Antibody substitutions against a Bradyrhizobium response regulator

The target is a response regulator from an unclassified Bradyrhizobium, possibly just one domain: MGQGTPIAPTNPLAGKRILIVEDEYFLADDLADEFRRLGADVIGPVSEVVEAQKALQLGRPIDAALLDINLRSEMIFPFARALRERDIFFIFTTGYDKTSIRPEFADVPLWEKPLDIRAFTKGVAELLKGR

The starting antibody Fv, numbered sequentially along each chain: VH: EVQLVQSGAEVKKPGASVKVSCKASGYIDDDDVTYWVRQAPGQGLEWIGEISPSRGTANFNEKFKSRATLTVDTSTSTAYLELSSLRSEDTAVYYCARLDEDGYWGQGTLVTVSS VL: DIQMTQSPSSLSASVGDRVTITCKASQNIFELLAWFQQKPGKAPKGLIYSASYLPSGVPSRFSGSGSGTDFTLTISSLQPEDFATYYCQQFLSSSRTFGQGTKVEIK

Co-folded model of the target and the binder:
Amino acid sequence: MGQGTPIAPTNPLAGKRILIVEDEYFLADDLADEFRRLGADVIGPVSEVVEAQKALQLGRPIDAALLDINLRSEMIFPFARALRERDIFFIFTTGYDKTSIRPEFADVPLWEKPLDIRAFTKGVAELLKGR
Amino acid sequence: EVQLVQSGAEVKKPGASVKVSCKASGYIDDDDVTYWVRQAPGQGLEWIGEISPSRGTANFNEKFKSRATLTVDTSTSTAYLELSSLRSEDTAVYYCARLDEDGYWGQGTLVTVSS
Amino acid sequence: DIQMTQSPSSLSASVGDRVTITCKASQNIFELLAWFQQKPGKAPKGLIYSASYLPSGVPSRFSGSGSGTDFTLTISSLQPEDFATYYCQQFLSSSRTFGQGTKVEIK
């Protein structure tokens, strides 16, 4: 038999600040709880893009952002561009197909609703680990 | 309540470096970002950069990126701006700030660069 | 670099006047604009975030509007303590830039 598998960290997101931009109350709350269980500090969740913009204006540290493109897309995409300017990792969630994503964000991870909360947050944690 | 106290005025020659300190008199959270701005005499505000102590990373105005260093010493609650290769146009009042909900600013530090 | 141009560079007004200051960006910055106030001999302070949102503690006579490239700060009824220089700042870019400032003088 091979060697033992290394034990994964119990808090893989310890020290990470995760911004959640989601207007569906229970989904946002469930996401926040699961990210906190993985050790993250959650910014928000916020249900309005202007509150996310405030965090950026104040220079608050953000390690990753979860952006619901079903929210005011005319405000979400400019915010995503500002995150990209700062080399901040972000992903999109949607109830729509990929045709609503602007071409400039075609390389951004996209997760379709309904979300499996544990699989989703684990997936985000793995993407942050490669960074 | 946080108060930001900056180091005293400095006089420097062209080509030298200056290090301005910004000490918080209250507790500093790891999430607190320090903002640096300068203002030449009779001129407007110029953003220099910002730093998060929890991240240790900084964002800079492109103009200063090659000459500016931002650091935080969390054990003394003190942020530092170091500006190298000084020129006469670097003569300014340098401000630090915490732009969280309360918006605290330091009193400013005059740096004069003259031959 | 995104250039921010304010106008006028200075103005004089009486207590009670409505004052309007404009800020123009060299490219579309959407709503990613802040306004700051600086009184003579003092450090600046924030007034407006995201072009139009007023933080708590800022008097309601201040308001902001605009999007894209054209932005306005309005003081609905000028008070003696509003004698200051006002700056816009874009935060779309990681290299933030201020406007040149607008000095408001009370007659």
């Amino acid at each position: 038999m091979g060697q033992g598998t290394p034990i994964a960290p119990t808090n893989p997101l310890a020290g990470k600040r995760i911004l959640i931009v989601e207007d569906e109350y229970f989904l946002a709350d469930d996401l926040a709880d699961e990210f906190r269980r993985l050790g993250a500090d959650v910014i928000g969740p916020v249900s309005e893009v202007v509150e996310a913009q405030k965090a950026l204006q104040l220079g608050r540290p953000i390690d990753a952002a979860l952006l619901d493109i079903n929210l005011r897309s005319e405000m979400i995409f400019p915010f995503a561009r500002a995150l990209r300017e700062r080399d901040i990792f972000f992903i999109f969630t949607t109830g729509y197909d990929k045709t609503s994503i602007r071409p400039e964000f075609a390389d951004v991870p996209l997760w379709e609703k309904p979300l499996d909360i544990r699989a989703f947050t684990k997936g985000v944690a793995e993407l942050l680990k490669g960074r | 309540e946080v108060q930001l106290v900056q180091s005293g005025a400095e006089v420097k020659k062209p080509g030298a470096s200056v290090k301005v300190s910004c000490k918080a008199s209250g507790y500093i959270d790891d999430d607190d970002v320090t903002y640096w701005v300068r203002q030449a005499p009779g001129q407007g505000l110029e953003w220099i950069g910002e730093i998060s102590p929890s991240r240790g990373t900084a964002n800079f105005n492109e103009k200063f990126k090659s000459r500016a260093t931002l650091t935080v010493d969390t054990s003394t609650s003190t942020a530092y701006l170091e500006l190298s290769s000084l020129r006469s146009e670097d003569t300014a009042v340098y401000y630090c700030a915490r732009l969280d909900e309360d918006g605290y600013w330091g009193q400013g530090t005059l740096v004069t660069v003259s031959s | 670099d995104i250039q921010m141009t304010q106008s006028p560079s200075s103005l004089s007004a009486s207590v009670g006047d409505r004052v309007t200051i404009t800020c123009k960006a060299s490219q579309n910055i959407f709503e990613l604009l802040a306004w700051f106030q600086q009184k003579p001999g003092k450090a600046p302070k924030g007034l407006i975030y995201s072009a139009s949102y007023l933080p708590s503690g800022v008097p309601s006579r201040f308001s902001g509007s605009g999007s894209g490239t054209d932005f306005t700060l309005t003081i609905s009824s000028l008070q003696p303590e509003d004698f200051a220089t006002y700056y816009c700042q874009q935060f779309l870019s990681s290299s933030r830039t201020f406007g040149q400032g607008t000095k408001v003088e009370i007659k």

All structures and binding outcomes here are computed predictions, with no laboratory measurements behind them.

Round 1. Problem: VL Leu92, in CDR-L3, rests against target Ala82 and hydrogen-bonds through its backbone to target Arg86. How does Leu92Tyr affect the predicted favourability of binding? Solution: It goes up. Tyrosine keeps both contacts and also reaches target Arg81, while VL Arg96 no longer sits near the like-charged target Arg86. The larger ring probably covers this helix more fully. This variant becomes the baseline.

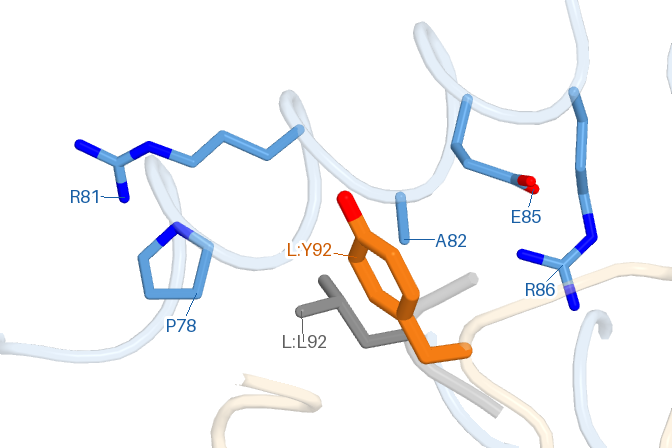
VL Leu92Tyr near target Arg81, Ala82 and Arg86, with the old side chain gray, the new one orange and target residues blue. Here and below, any dashes link polar atoms that lie close in one sampled model; the text counts only contacts that most of the models share.

Round 2. Problem: VL Arg96, in CDR-L3, hydrogen-bonds to the backbone of target Leu56 and Gln57. Would you expect Arg96Tyr to loosen the antibody's hold? Solution: Yes, the predicted hold loosens greatly, and no reliable binding arrangement emerges. Arginine can donate hydrogen bonds to several backbone carbonyls at once, which a rigid ring with one hydroxyl probably cannot match. The baseline stands.

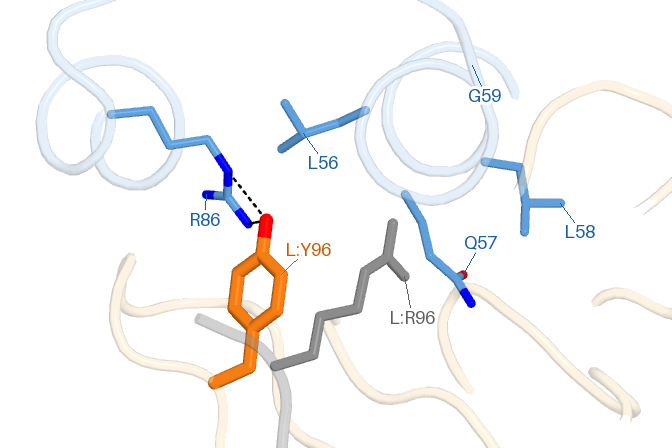
VL Arg96Tyr near target Leu56 and Gln57.

Round 3. Problem: VH Asp31, in CDR-H1, forms a salt bridge with target Arg17 but lies near the like-charged target Asp41. Is the Asp31Ser variant a poorer binder than the baseline? Solution: No, it is predicted to be roughly equivalent. Serine only grazes target Arg17, Arg60 and Pro61. Removing the charge sheds both an attraction and a repulsion, which may cancel. Aspartate stays.

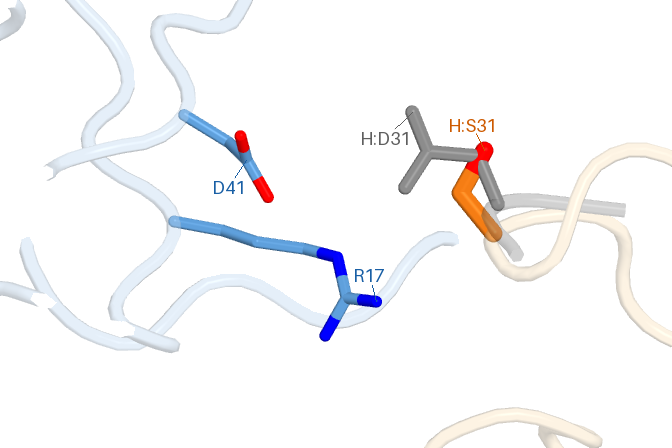
VH Asp31Ser near target Arg17 and Asp41.

Round 4. Problem: VL Leu32, in CDR-L1, lies against target Gln53, and VL Ser94, in CDR-L3, brushes target Glu85 and Arg86. What does Leu32Tyr/Ser94Lys do to the computed favourability of binding? Solution: It rises. VL Tyr32 spans target Gln53 and Phe79, while VL Lys94 lies along target Glu85 and Arg86, its backbone bonding to the glutamate. Elsewhere, VH Asp32 gains a salt bridge to target Arg60 and VL Tyr92 a hydrogen bond to the target Pro78 backbone, though two packing contacts lapse. Both larger side chains plausibly improve the fit, but their contributions cannot be separated. The pair joins the baseline.

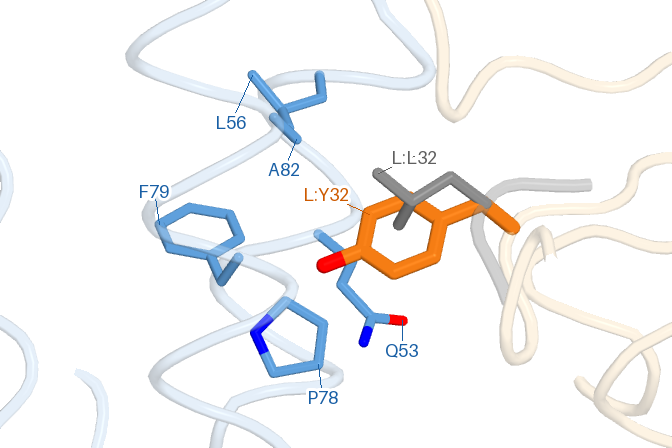
VL Leu32Tyr near target Gln53 and Phe79.

Round 5. Problem: VL Arg96 still bonds to the backbone of target Leu56 and Gln57. Should Arg96Glu loosen the hold? Solution: Yes, the modelled hold is far looser. Glutamate finds no lasting contact, and links from VH Asp32 to target Arg60 and from VL Ser93 to target Glu85 vanish. A carboxylate cannot donate those hydrogen bonds and probably repels the carbonyl oxygens at this helix end. The baseline is retained.

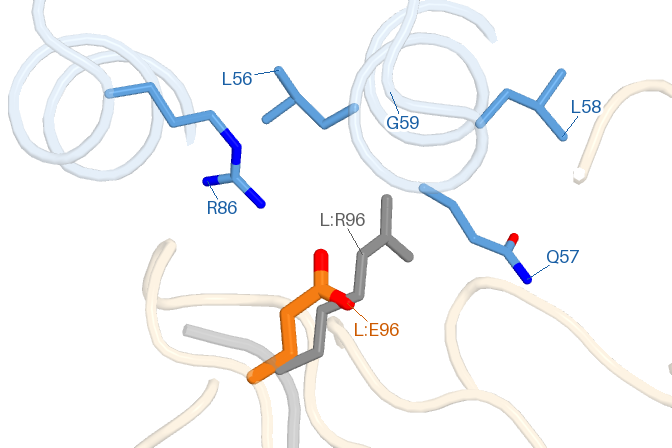
VL Arg96Glu near target Leu56, Gln57 and Arg86.

Round 6. Problem: VL Arg96Gly removes the side chain that reaches the target Leu56 and Gln57 backbone. Is this variant a poorer binder? Solution: Yes, it is predicted to be poorer, though less drastically than with tyrosine or glutamate. Glycine makes no stable contact, and three polar links elsewhere disappear as two packing contacts form. Losing arginine's bonds seems costly in itself, and an ill-suited replacement may add to the cost. Arginine stays.

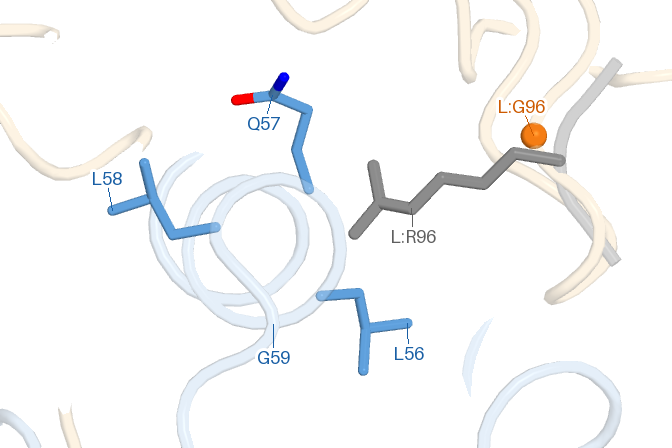
VL Arg96Gly near target Leu56 and Gln57.

Round 7. Problem: VL Glu31, in CDR-L1, nestles against target Gln53 and hydrogen-bonds to it. How does Glu31Val affect the predicted favourability of binding? Solution: It falls sharply. Valine scarcely reaches the glutamine. VL Tyr32 gains contacts, but VL Tyr92 loses its bond to target Pro78, and VL Ser93 its bonds to target Glu85 and Arg86. A short, nonpolar side chain cannot partner the amide, and the disturbance apparently spreads to CDR-L3. The substitution is dropped.

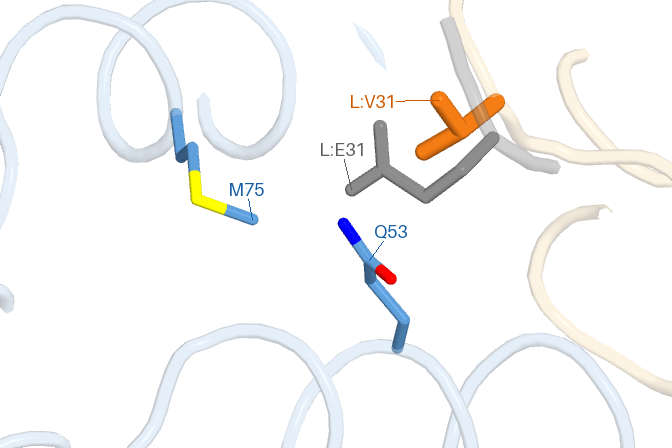
VL Glu31Val near target Gln53 and Met75.

Round 8. Problem: VL Ser93, in CDR-L3, hydrogen-bonds to target Glu85 and, through its backbone, to target Arg86. Would you expect Ser93Arg to loosen the hold? Solution: Yes, it is predicted to loosen. Arginine leans on target Glu85 without forming a salt bridge, and both of serine's bonds are lost, although VL Tyr32 gains one to target Gln53. A small hydroxyl probably fits this spot better than a long, charged chain. Serine remains.

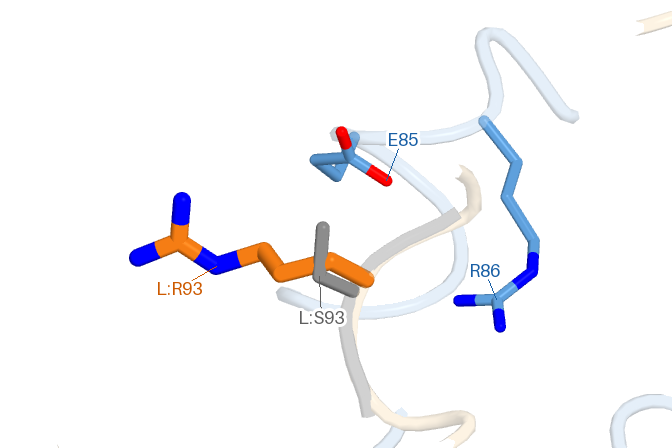
VL Ser93Arg near target Glu85 and Arg86.

Round 9. Problem: VH Arg55, in CDR-H2, forms a salt bridge with target Asp63, bonds to the target Gly15 backbone, and touches target Pro61 and the like-charged Arg17. VL Phe91, in CDR-L3, covers target Leu56 and Gln57, its backbone bonding to target Arg86. Is the VH Arg55Tyr/VL Phe91Asn variant a poorer binder? Solution: Yes, far poorer by prediction, with no dependable placement on the target. Giving up a salt bridge or an aromatic contact could each be responsible. Neither substitution is kept.

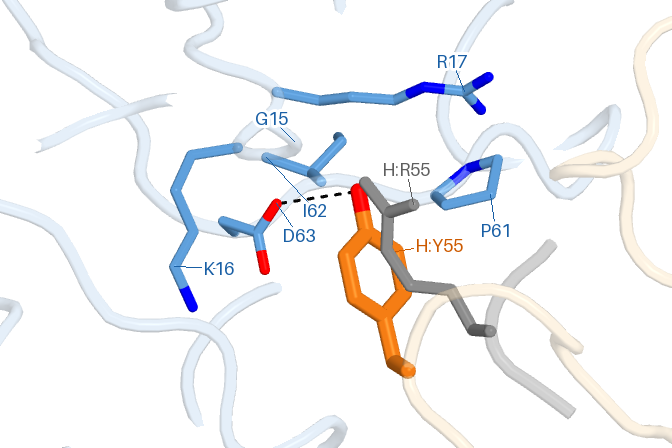
VH Arg55Tyr near target Gly15, Arg17, Pro61 and Asp63.

Round 10. Problem: VL Phe91 presses its ring against target Leu56 and Gln57. How does Phe91Gln alone affect the computed favourability of binding? Solution: It drops steeply, and the complex cannot be modelled with confidence. A flexible, polar amide probably cannot replace the ring's broad, nonpolar face. This suggests that asparagine here could have sufficed to spoil the previous round. The baseline holds.

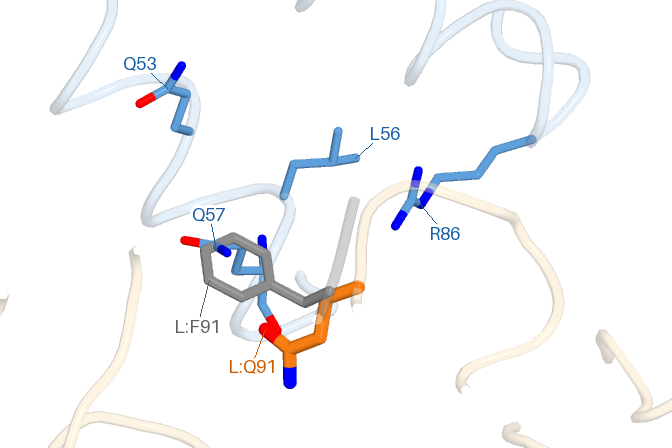
VL Phe91Gln near target Leu56, Gln57 and Arg86.

Round 11. Problem: VH Tyr35, in CDR-H1, has no consistent contact with the target. Would you expect Tyr35Trp to loosen the hold? Solution: No, the predicted hold tightens. Tryptophan only skims target Gln57 and Leu58, too little to explain the gain. However, VH Val33 now meets target Gly59, VL Phe91 reaches target Gln53, and VL Tyr32 bonds to the target Phe79 backbone. The larger ring may act indirectly by settling the surrounding loops. It enters the baseline.

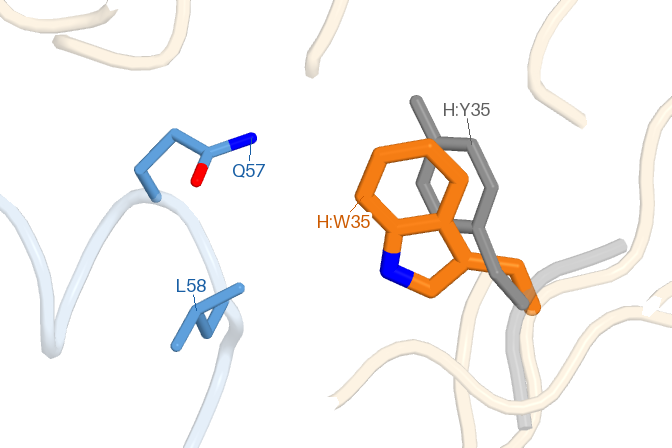
VH Tyr35Trp near target Gln57 and Leu58.

Round 12. Problem: VL Tyr53, in CDR-L2, rests on target Val50, while VL Phe91 covers target Gln53, Leu56 and Gln57. Is the Tyr53Asp/Phe91Leu variant a poorer binder? Solution: Yes, it is predicted to be much poorer. Aspartate leaves the valine and only grazes target Lys54. Leucine keeps the backbone bond to target Arg86 but covers only target Gln57. Neighbouring contacts shift, with VL Glu31 losing target Gln53. Reduced aromatic packing is a likely cause, though the blame cannot be divided. Both substitutions are discarded.

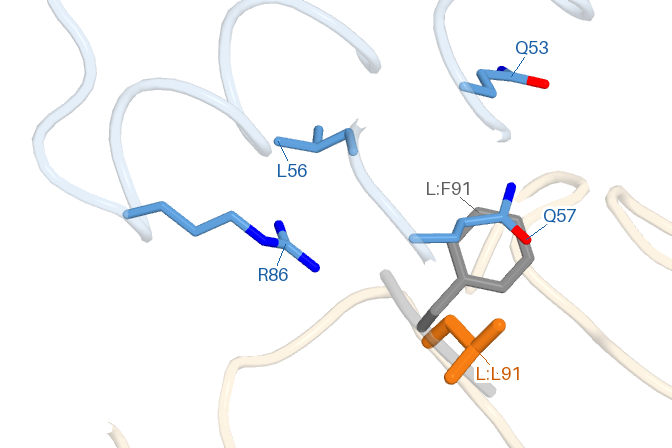
VL Phe91Leu near target Gln53, Leu56, Gln57 and Arg86.

Round 13. Problem: VL framework residue Tyr49 lies against target Lys54. VL Tyr92 touches target Pro78 and Ala82 and bonds to the proline's backbone. How does Tyr49His/Tyr92Leu affect the predicted favourability of binding? Solution: It goes down. Histidine still meets the lysine, but leucine loses the proline entirely, and a salt bridge from VH Asp29 to target Arg60 is among other losses. Round 1 points to the return to leucine as a cause, although histidine may contribute. The baseline is unchanged.

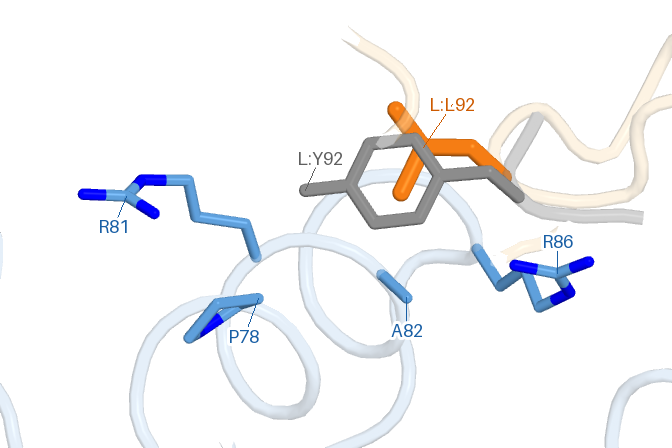
VL Tyr92Leu near target Pro78, Ala82 and Arg86.

Round 14. Problem: VL Tyr32 spans target Gln53 and Phe79, bonding to the latter's backbone, and VL Arg96 bonds to the target Leu56 and Gln57 backbone. Should Tyr32Ile/Arg96His loosen the hold? Solution: Yes, the computed hold loosens greatly, and no trustworthy arrangement is found. Isoleucine lacks the ring and hydroxyl, and histidine lacks arginine's reach. Earlier rounds suggest that losing the arginine could be enough, so isoleucine's effect remains unknown. Neither is adopted.

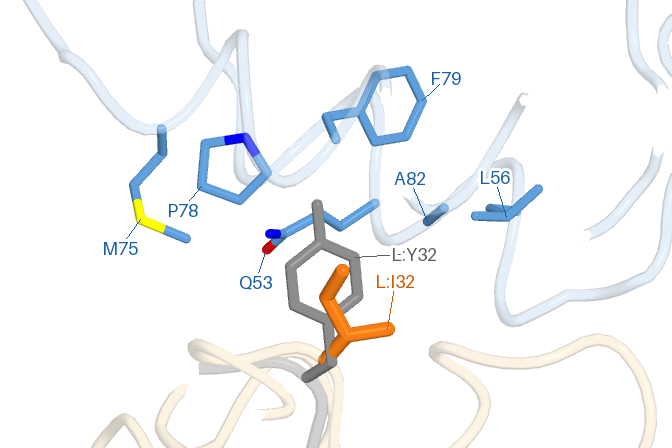
VL Tyr32Ile near target Gln53, Pro78 and Phe79.

The best design comes from round 11 and carries VH Tyr35Trp and VL Leu32Tyr/Leu92Tyr/Ser94Lys. Its interface is modelled with confidence, and it is predicted to bind far better than the starting antibody.

Its sequence is: VH: EVQLVQSGAEVKKPGASVKVSCKASGYIDDDDVTWWVRQAPGQGLEWIGEISPSRGTANFNEKFKSRATLTVDTSTSTAYLELSSLRSEDTAVYYCARLDEDGYWGQGTLVTVSS VL: DIQMTQSPSSLSASVGDRVTITCKASQNIFEYLAWFQQKPGKAPKGLIYSASYLPSGVPSRFSGSGSGTDFTLTISSLQPEDFATYYCQQFYSKSRTFGQGTKVEIK

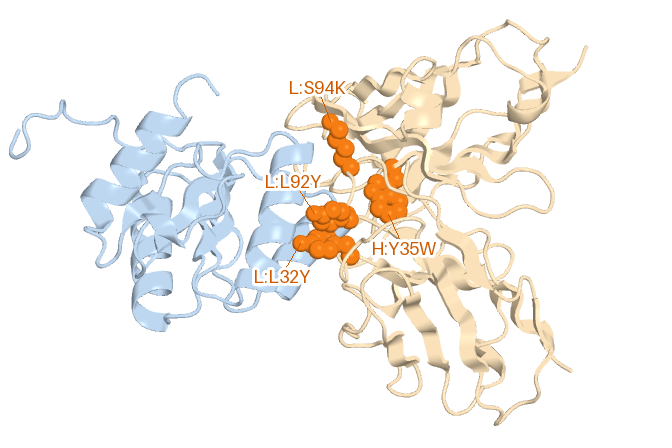
The final complex, with the target pale blue, the antibody pale orange and the side chains that differ from the start as orange spheres.

What does this target want from a binder? The predictions favour an interface carried mainly by VL, gripping two target helices. On the first, they favour arginine at VL 96 to bond to the backbone of target Leu56 and Gln57, phenylalanine at VL 91 to cover those residues, and glutamate at VL 31 to partner target Gln53. On the second, they favour tyrosine at VL 92 over target Pro78 and Ala82, and a small serine at VL 93 beside target Glu85. VL Tyr32 and Lys94 are supported as a pair.

In VH, the predictions favour tryptophan at 35 and tolerate serine at 31. VH Arg55 pairs with target Asp63 and, like VL Tyr53, seems worth keeping, though neither is tested alone. The changes to avoid are replacing VL Arg96, shrinking the interface's aromatic rings, trading a hydrogen-bonding side chain for a short nonpolar one, and adding a charge merely because an opposite charge lies nearby.